# Mutating a nanobody against a *Sphingomonas* 2-oxoglutarate dehydrogenase E1 component

The target was the 2-oxoglutarate dehydrogenase E1 component of *Sphingomonas*, possibly only one domain of it. Its binding site comprised helices and adjoining loops bearing both hydrophobic and charged side chains.

Target sequence: MKLVDYLEAHSLTHEQFAGILGCSQPTVTRFVHGIRRPSRFLMRRIAEATGGVVTPNDFLDESPPPFQDPPRRHRRTAPGMATA

Starting nanobody: QVQLVESGGGSVQAGGSLRLSCAASGSTFSSYFMGWYRQAPGKQRELVAAIPSNGKEIYADFVKGRFTISRDNAKNTVYLQMNSLKPEDTAVYYCKAWLGYDDGDTEPPDYWGQGTQVTVSS

In silico complex, binder last:
């Protein structure tokens, strides 16, 4: 389940969830909006807090891969990191 | 550096009450986020309630006002008052202590108690 959907289904604010994880509210907001993936450390805390309903895979497929033009130098793209 | 010992579990009939206690020893208790998690048979461990170091209680939605978390920093103890217990609340309840973490920090350890069984019969 996507984190945004979990928080809505369970009536949790970003501030409340941040308090559960032990991180700042802006950090949770970045996770919800897909601006940043959780670290391996915070991913573990997310899985624990949600009973495994939100998984690392729920953060990996949130957008299509960036366009790359193979005939020229690779632009810096952020390939998905290995899941925890 | 932190040891957590849960107590107060047991068997009750549906509608009954139990009070769980978690005594902490070791490092500074007042700096820790404290909480209760539970694990029912065949399920993963899930949050029940948290009380961050600032004292603002947070509850899982299934609690629906039935449970109250509190902390007594002078006694290094966190409590979970459980009222109106249901058979669905049957689980092993774990106390957890953890510290805040921001990107780039050294990863702090999390601490777990051994768990206390709560059984609610219909």
């Amino acid at each position: 389940m996507k984190l945004v959907d979990y928080l809505e289904a369970h009536s949790l604010t970003h501030e409340q969830f941040a308090g559960i994880l032990g991180c700042s509210q802006p950090t949770v907001t970045r996770f919800v909006h897909g601006i940043r993936r959780p670290s391996r450390f915070l991913m573990r805390r997310i899985a624990e807090a949600t009973g495994g309903v939100v998984t690392p895979n729920d953060f990996l497929d949130e957008s299509p891969p960036p366009f790359q033009d193979p005939p020229r130098r690779h632009r810096r793209t952020a390939p998905g990191m290995a899941t925890a | 550096q932190v040891q957590l010992v849960e107590s107060g579990g047991g068997s009750v009939q549906a509608g009954g009450s139990l009070r769980l206690s978690c005594a902490a020893s070791g490092s500074t208790f007042s700096s820790y986020f404290m909480g209760w998690y539970r694990q029912a048979p065949g399920k993963q461990r899930e949050l029940v309630a948290a009380i961050p170091s600032n004292g603002k209680e947070i509850y899982a939605d299934f609690v629906k006002g039935r449970f109250t978390i509190s902390r007594d920093n002078a006694k290094n103890t966190v409590y979970l008052q459980m009222n109106s217990l249901k058979p669905e609340d049957t689980a092993v309840y774990y106390c957890k202590a953890w510290l805040g973490y921001d990107d780039g920090d050294t990863e702090p350890p999390d601490y777990w108690g051994q768990g206390t069984q709560v059984t609610v019969s219909s």

All structures and binding effects were computed and, however plausible, remain unmeasured predictions. Mutations refer to the nanobody, which is numbered sequentially along its chain. Each candidate was made from, and compared with, the best design so far.

## P52S

Pro52, in CDR2, rested against target Gly19. With serine there, predicted affinity was far lower. No reliable pose emerged, perhaps because the small polar side chain covered the glycine poorly.

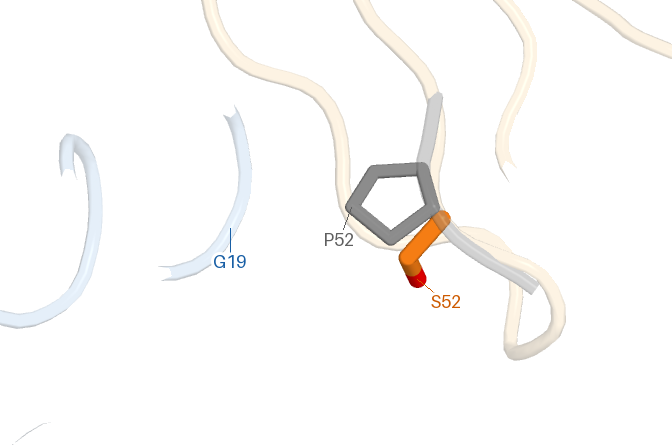
P52S overlaid on the earlier pose near target Gly19, with the old side chain gray, the new one orange and target residues blue. Each close-up shows one of several predicted models, with close polar atoms joined by dashes; the discussion ignores those that don't recur across predictions.

## G100N

Gly100, in CDR3, only grazed target Gly22. The calculation favored asparagine, and this candidate became the best design so far. Asn100 lightly touched target Gly22 and Cys23, while nanobody Asp103 traded its salt bridge with target Arg36 for a hydrogen bond to Ser39. Replacing a flexible glycine may have steadied the loop.

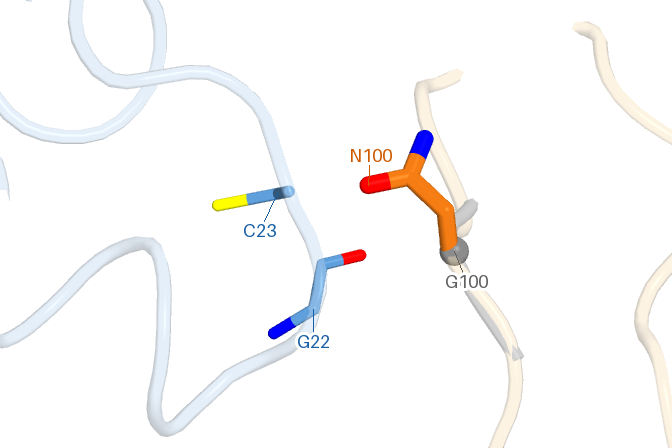
G100N near target Gly22 and Cys23, with the old nanobody overlaid on the new pose.

## D102N

Asp102, in CDR3, brushed target Cys23, Ser24 and Thr27. Its neutral counterpart left predicted affinity about the same and was not kept. Asn102 made no lasting contact, suggesting a peripheral position. Elsewhere, nanobody Asp103 returned from target Ser39 to Arg36, and nanobody Trp112 met target Glu48.

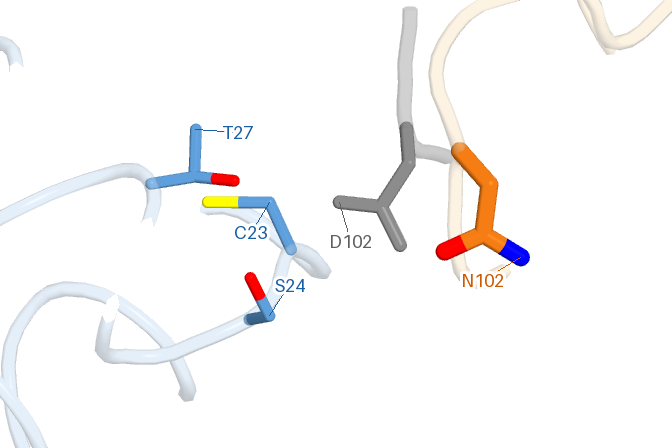
D102N beside target Cys23, Ser24 and Thr27.

## A50L and D103T

Ala50, in CDR2, lay at the edge of target Ile20, and Asp103, in CDR3, hydrogen-bonded to target Ser39. The double mutant was much less likely to bind, by the model, and lacked a dependable pose. Leucine may have crowded the interface, but the mutations' effects could not be separated.

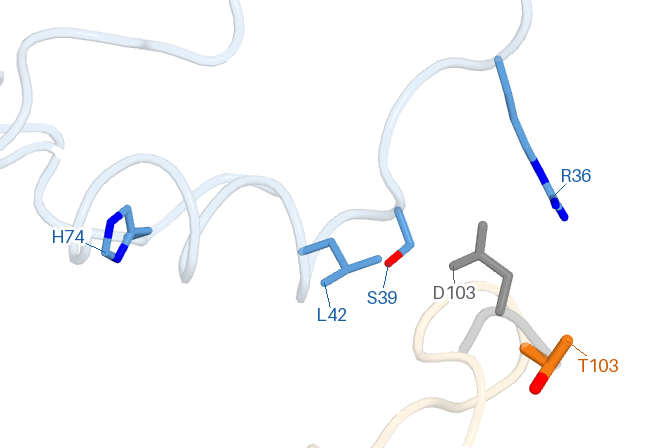
D103T with target Arg36, Ser39, Leu42 and His74.

## F33Y and Y111Q

Phe33, in CDR1, covered target Gly19 and Gly22, whereas Tyr111, in CDR3, had no persistent contact. Predicted affinity hardly moved, and neither mutation was retained. Tyr33 covered the same glycines, as expected of a similar ring, and Gln111 also stayed clear of the target.

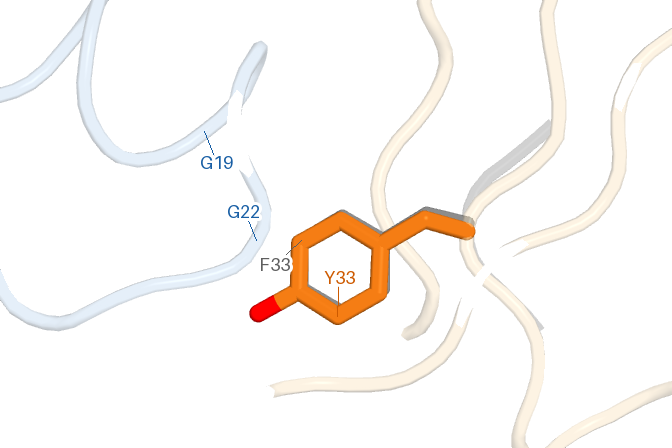
F33Y beside target Gly19 and Gly22.

## F33M and L99F

This candidate replaced the Phe33 ring over target Gly19 and Gly22, along with CDR3 Leu99, whose backbone hydrogen-bonded to target Arg45. The pair was predicted to weaken binding. Phe99 preserved the backbone bond, but Met33 reached only Gly22, making the uncovered Gly19 a possible cause.

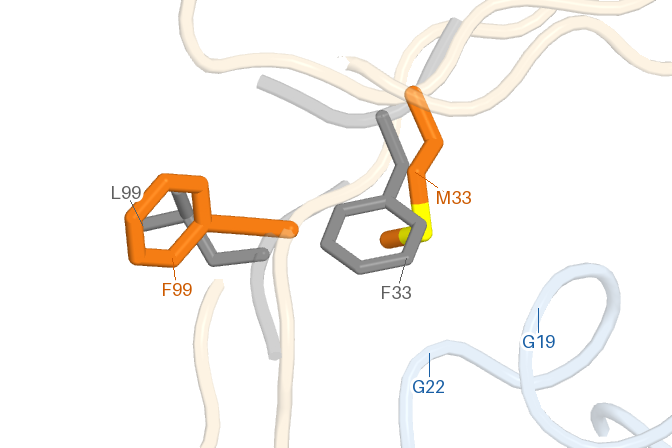
The F33M and L99F candidate near target Gly19 and Gly22.

## K56M

Lys56, in CDR2, formed a salt bridge with target Glu15. Predicted affinity increased with methionine, which was carried forward alongside G100N. Met56 lay against Glu15, while nanobody Leu47 lost contact with target Ala49. An exposed salt bridge often contributes little because water competes for both charges, so nonpolar contact with the glutamate's carbon chain may have been worth more.

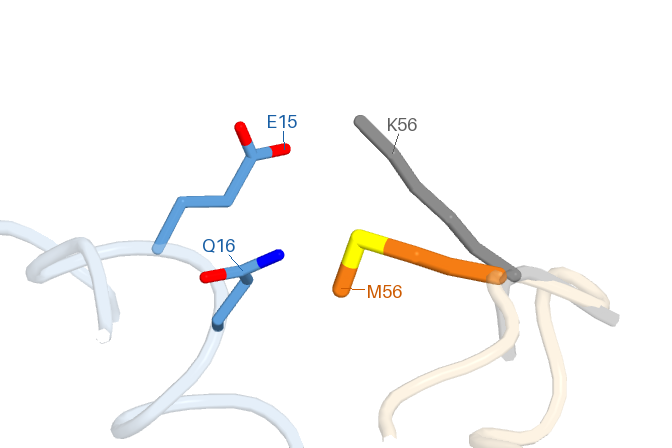
K56M beside target Glu15 and Gln16.

## Y101Q

Tyr101, in CDR3, made a backbone-to-backbone hydrogen bond with target Gly22 and laid its ring against Phe41 and Leu42. Glutamine was strongly disfavored by the calculation. The backbone bond survived, but both hydrophobic contacts vanished. New contacts from nanobody Leu47, Ala50 and Pro108 to target Ala49, Ile20 and Arg45, respectively, apparently could not compensate.

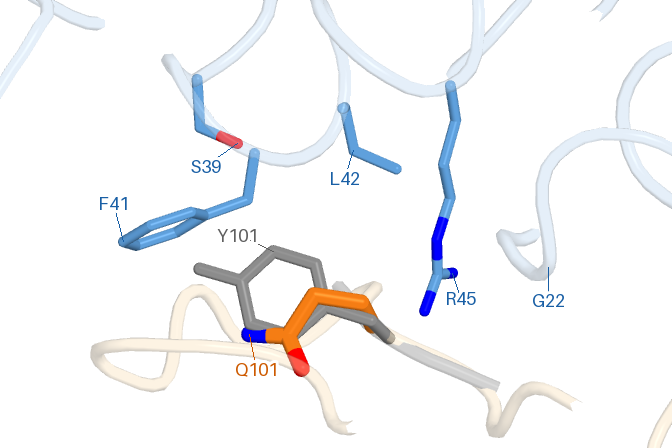
Y101Q with target Gly22, Ser39, Phe41, Leu42 and Arg45.

## Y101D

The same tyrosine, bonded to target Gly22 and seated on Phe41 and Leu42, was next changed to aspartate. Predicted affinity decreased, though less steeply than with glutamine. Asp101 kept the backbone bond and the Phe41 contact but lost Leu42. Nanobody Asn100 settled against target Gly22 and hydrogen-bonded to the Cys23 backbone, and nanobody Asp102 met target Ser24, possibly cushioning the loss.

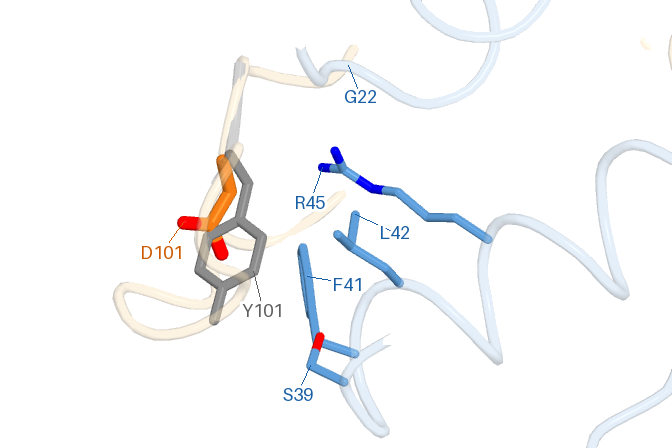
Y101D with target Gly22, Ser39, Phe41, Leu42 and Arg45.

## D103N

In the best design so far, Asp103 was again paired with target Arg36. Removing its charge made no appreciable difference to predicted affinity, and aspartate stayed. Asn103 only skimmed target Arg36 and Ser39, suggesting that this intermittent salt bridge contributed little.

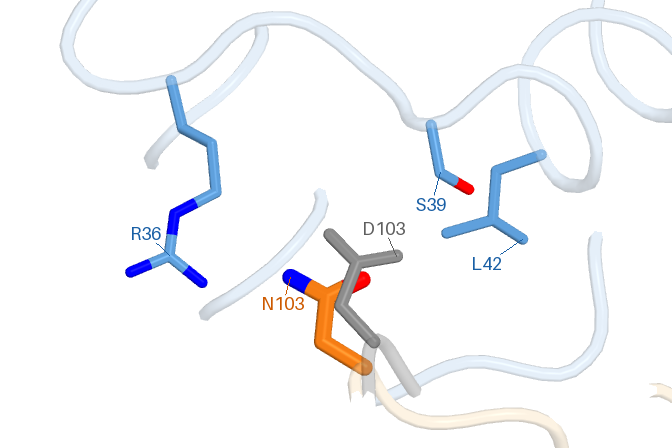
D103N with target Arg36, Ser39 and Leu42.

## Y101D and P108A

Tyr101 and Pro108, both in CDR3, shared target Phe41, with the tyrosine also touching Leu42 and bonding to Gly22. Replacing both was predicted to weaken binding greatly. Asp101 retained only its backbone bond, Ala108 made no stable contact, and nanobody Glu107 also left Phe41, although nanobody Leu47 and Ala50 gained target Ala49 and Ile20. The drop exceeded that for Y101D alone, suggesting that proline helped hold the loop against Phe41.

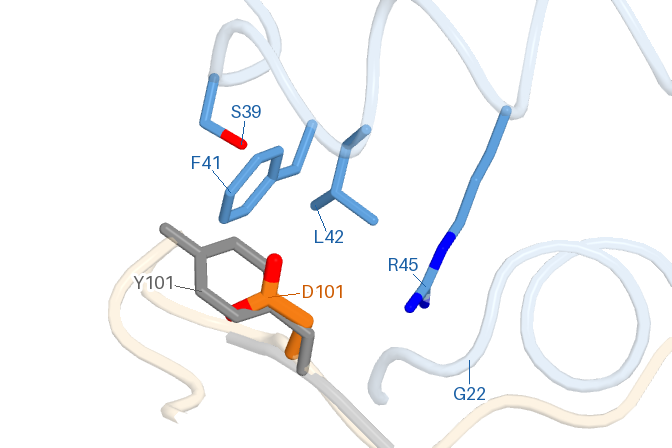
Y101D, in the double mutant, with target Gly22, Ser39, Phe41, Leu42 and Arg45.

## F33P and Y101L

Here the mutations removed the Phe33 ring from target Gly19 and Gly22 and the Tyr101 ring from target Phe41 and Leu42. By the model, this candidate was far less likely to bind. Its pose was too uncertain to interpret. Proline could have distorted CDR1, so leucine's suitability at 101 remained unknown.

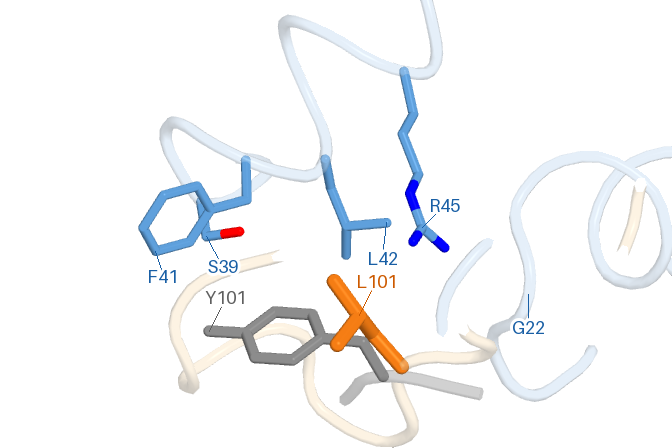
Y101L with target Gly22, Ser39, Phe41, Leu42 and Arg45.

## F33M

Phe33, lying over target Gly19 and Gly22, was now changed to methionine alone. Predicted affinity was lower. Met33 again lost Gly19, while nanobody Leu47, Met56 and Asn100 gained contacts with target Ala49, Gln16 and Gly22, respectively. Glycine leaves the backbone exposed, and a flat ring probably covered it better than a flexible chain when nothing else compensated.

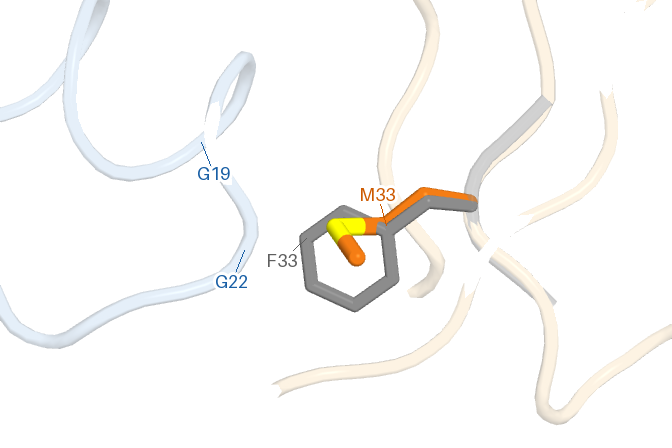
F33M near target Gly19 and Gly22, with the old nanobody overlaid on the new pose.

## F33N and W98Y

Phe33 covered target Gly19 and Gly22. Trp98, in CDR3, hydrogen-bonded to the backbone of target Ile20 and Leu21 and leaned on Ile20 and Arg45. Together the mutations were predicted to strengthen binding, and both were carried forward.

Asn33 merely grazed Gly22, but Tyr98 hydrogen-bonded to the backbone of Gly19 and Ile20 and fitted against Ile20, Leu21, Gly22 and Arg45. Nanobody Asn100 also closed onto target Gly22. Tyrosine may have taken over the glycine surface that Phe33 vacated, though neither mutation was tested alone.

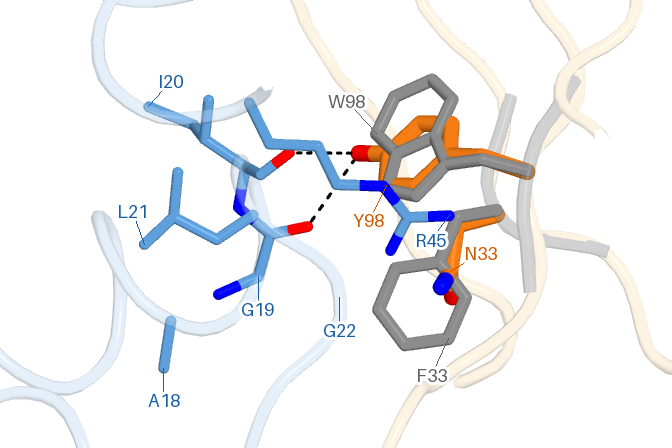
W98Y and F33N with target Ala18, Gly19, Ile20, Leu21, Gly22 and Arg45.

## I58Y

Ile58, in CDR2, sat against target Gln16, Gly19 and Ile20. The calculation disfavored tyrosine. Tyr58 kept Ile20 and reached target Leu12 but gave up Gln16 and Gly19, suggesting that the compact, branched side chain fitted this helix face better.

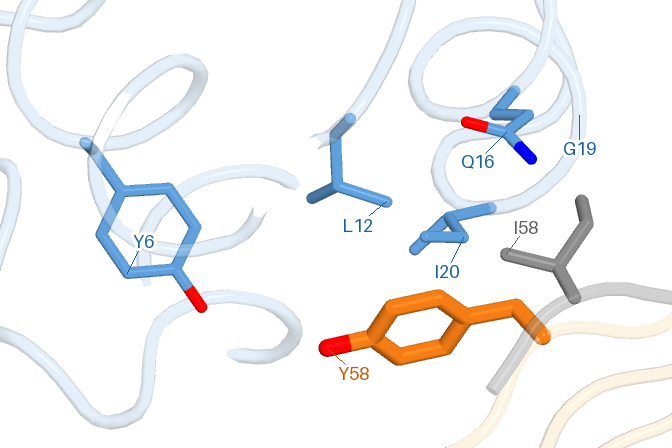
I58Y with target Tyr6, Leu12, Gln16, Gly19 and Ile20.

## K96D and N100G

Lys96, in CDR3, formed a salt bridge with target Glu48 while lying near the like-charged Arg45, and Asn100 touched target Gly22. Predicted affinity fell sharply with this pair, and no credible pose was found. Aspartate might have been repelled by Glu48, but N100G also undid an earlier gain, so neither could be blamed alone.

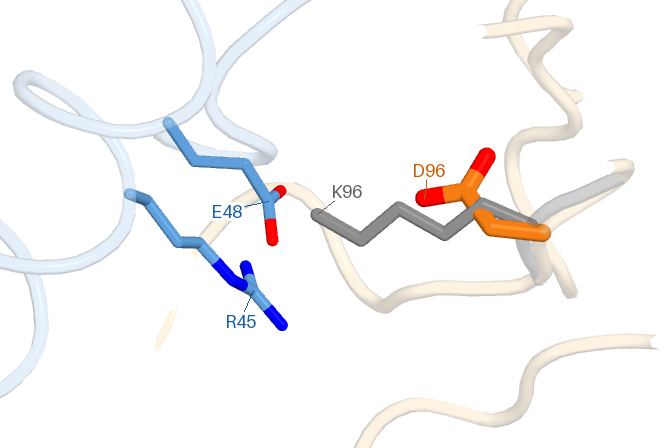
K96D overlaid on the earlier pose beside target Arg45 and Glu48.

## P52T

Pro52, still against target Gly19, was changed to threonine. Predicted affinity was essentially unchanged, and proline was kept. Thr52 maintained the Gly19 contact. Its methyl group may have supplied nonpolar surface that serine lacked, although serine had been tested in a different background.

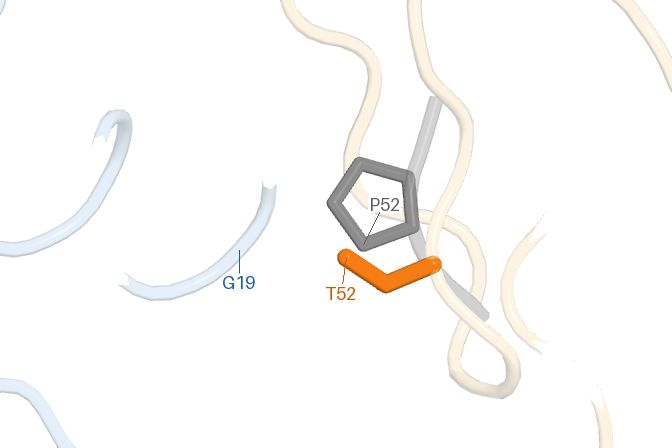
P52T beside target Gly19.

## The resulting design

The best design overall carried F33N, K56M, W98Y and G100N. Its predicted affinity was far higher than that of the starting nanobody, and its interface was modelled with confidence.

Final sequence: QVQLVESGGGSVQAGGSLRLSCAASGSTFSSYNMGWYRQAPGKQRELVAAIPSNGMEIYADFVKGRFTISRDNAKNTVYLQMNSLKPEDTAVYYCKAYLNYDDGDTEPPDYWGQGTQVTVSS

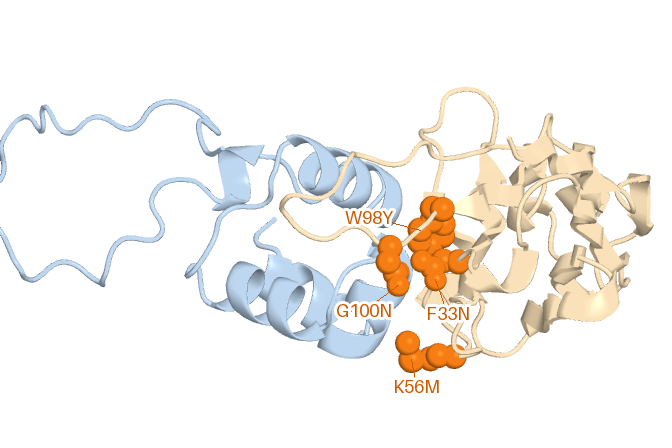
The final complex, with the target pale blue, the nanobody pale orange and the mutated side chains as orange spheres.

## What the target wants from a binder

The predictions favored close coverage of the target from Gly19 to Gly22. Nanobody Tyr98, paired with Asn33, provided both ring contact and backbone hydrogen bonds there. Alongside Trp98, position 33 did better with an aromatic ring than with methionine. Asparagine was preferred to glycine at 100. Along the target helix bearing Glu15, Gln16 and Gly19, the calculation favored methionine at nanobody position 56, isoleucine at 58, and proline or threonine at 52.

The target's hydrophobic Phe41 and Leu42 were best served by nanobody Tyr101, apparently supported by Pro108. Nanobody Lys96 and Asp110 complemented target Glu48 and Arg45, and framework residues Tyr37, Gln44, Leu47, Asp61 and Trp112 extended the interface, although none of these was tested individually. The charges at nanobody positions 102 and 103 appeared dispensable.

The predictions argued against glutamine or aspartate at 101, serine at 52 and tyrosine at 58. They also disfavored A50L with D103T, F33P with Y101L, and K96D with N100G, though only as pairs.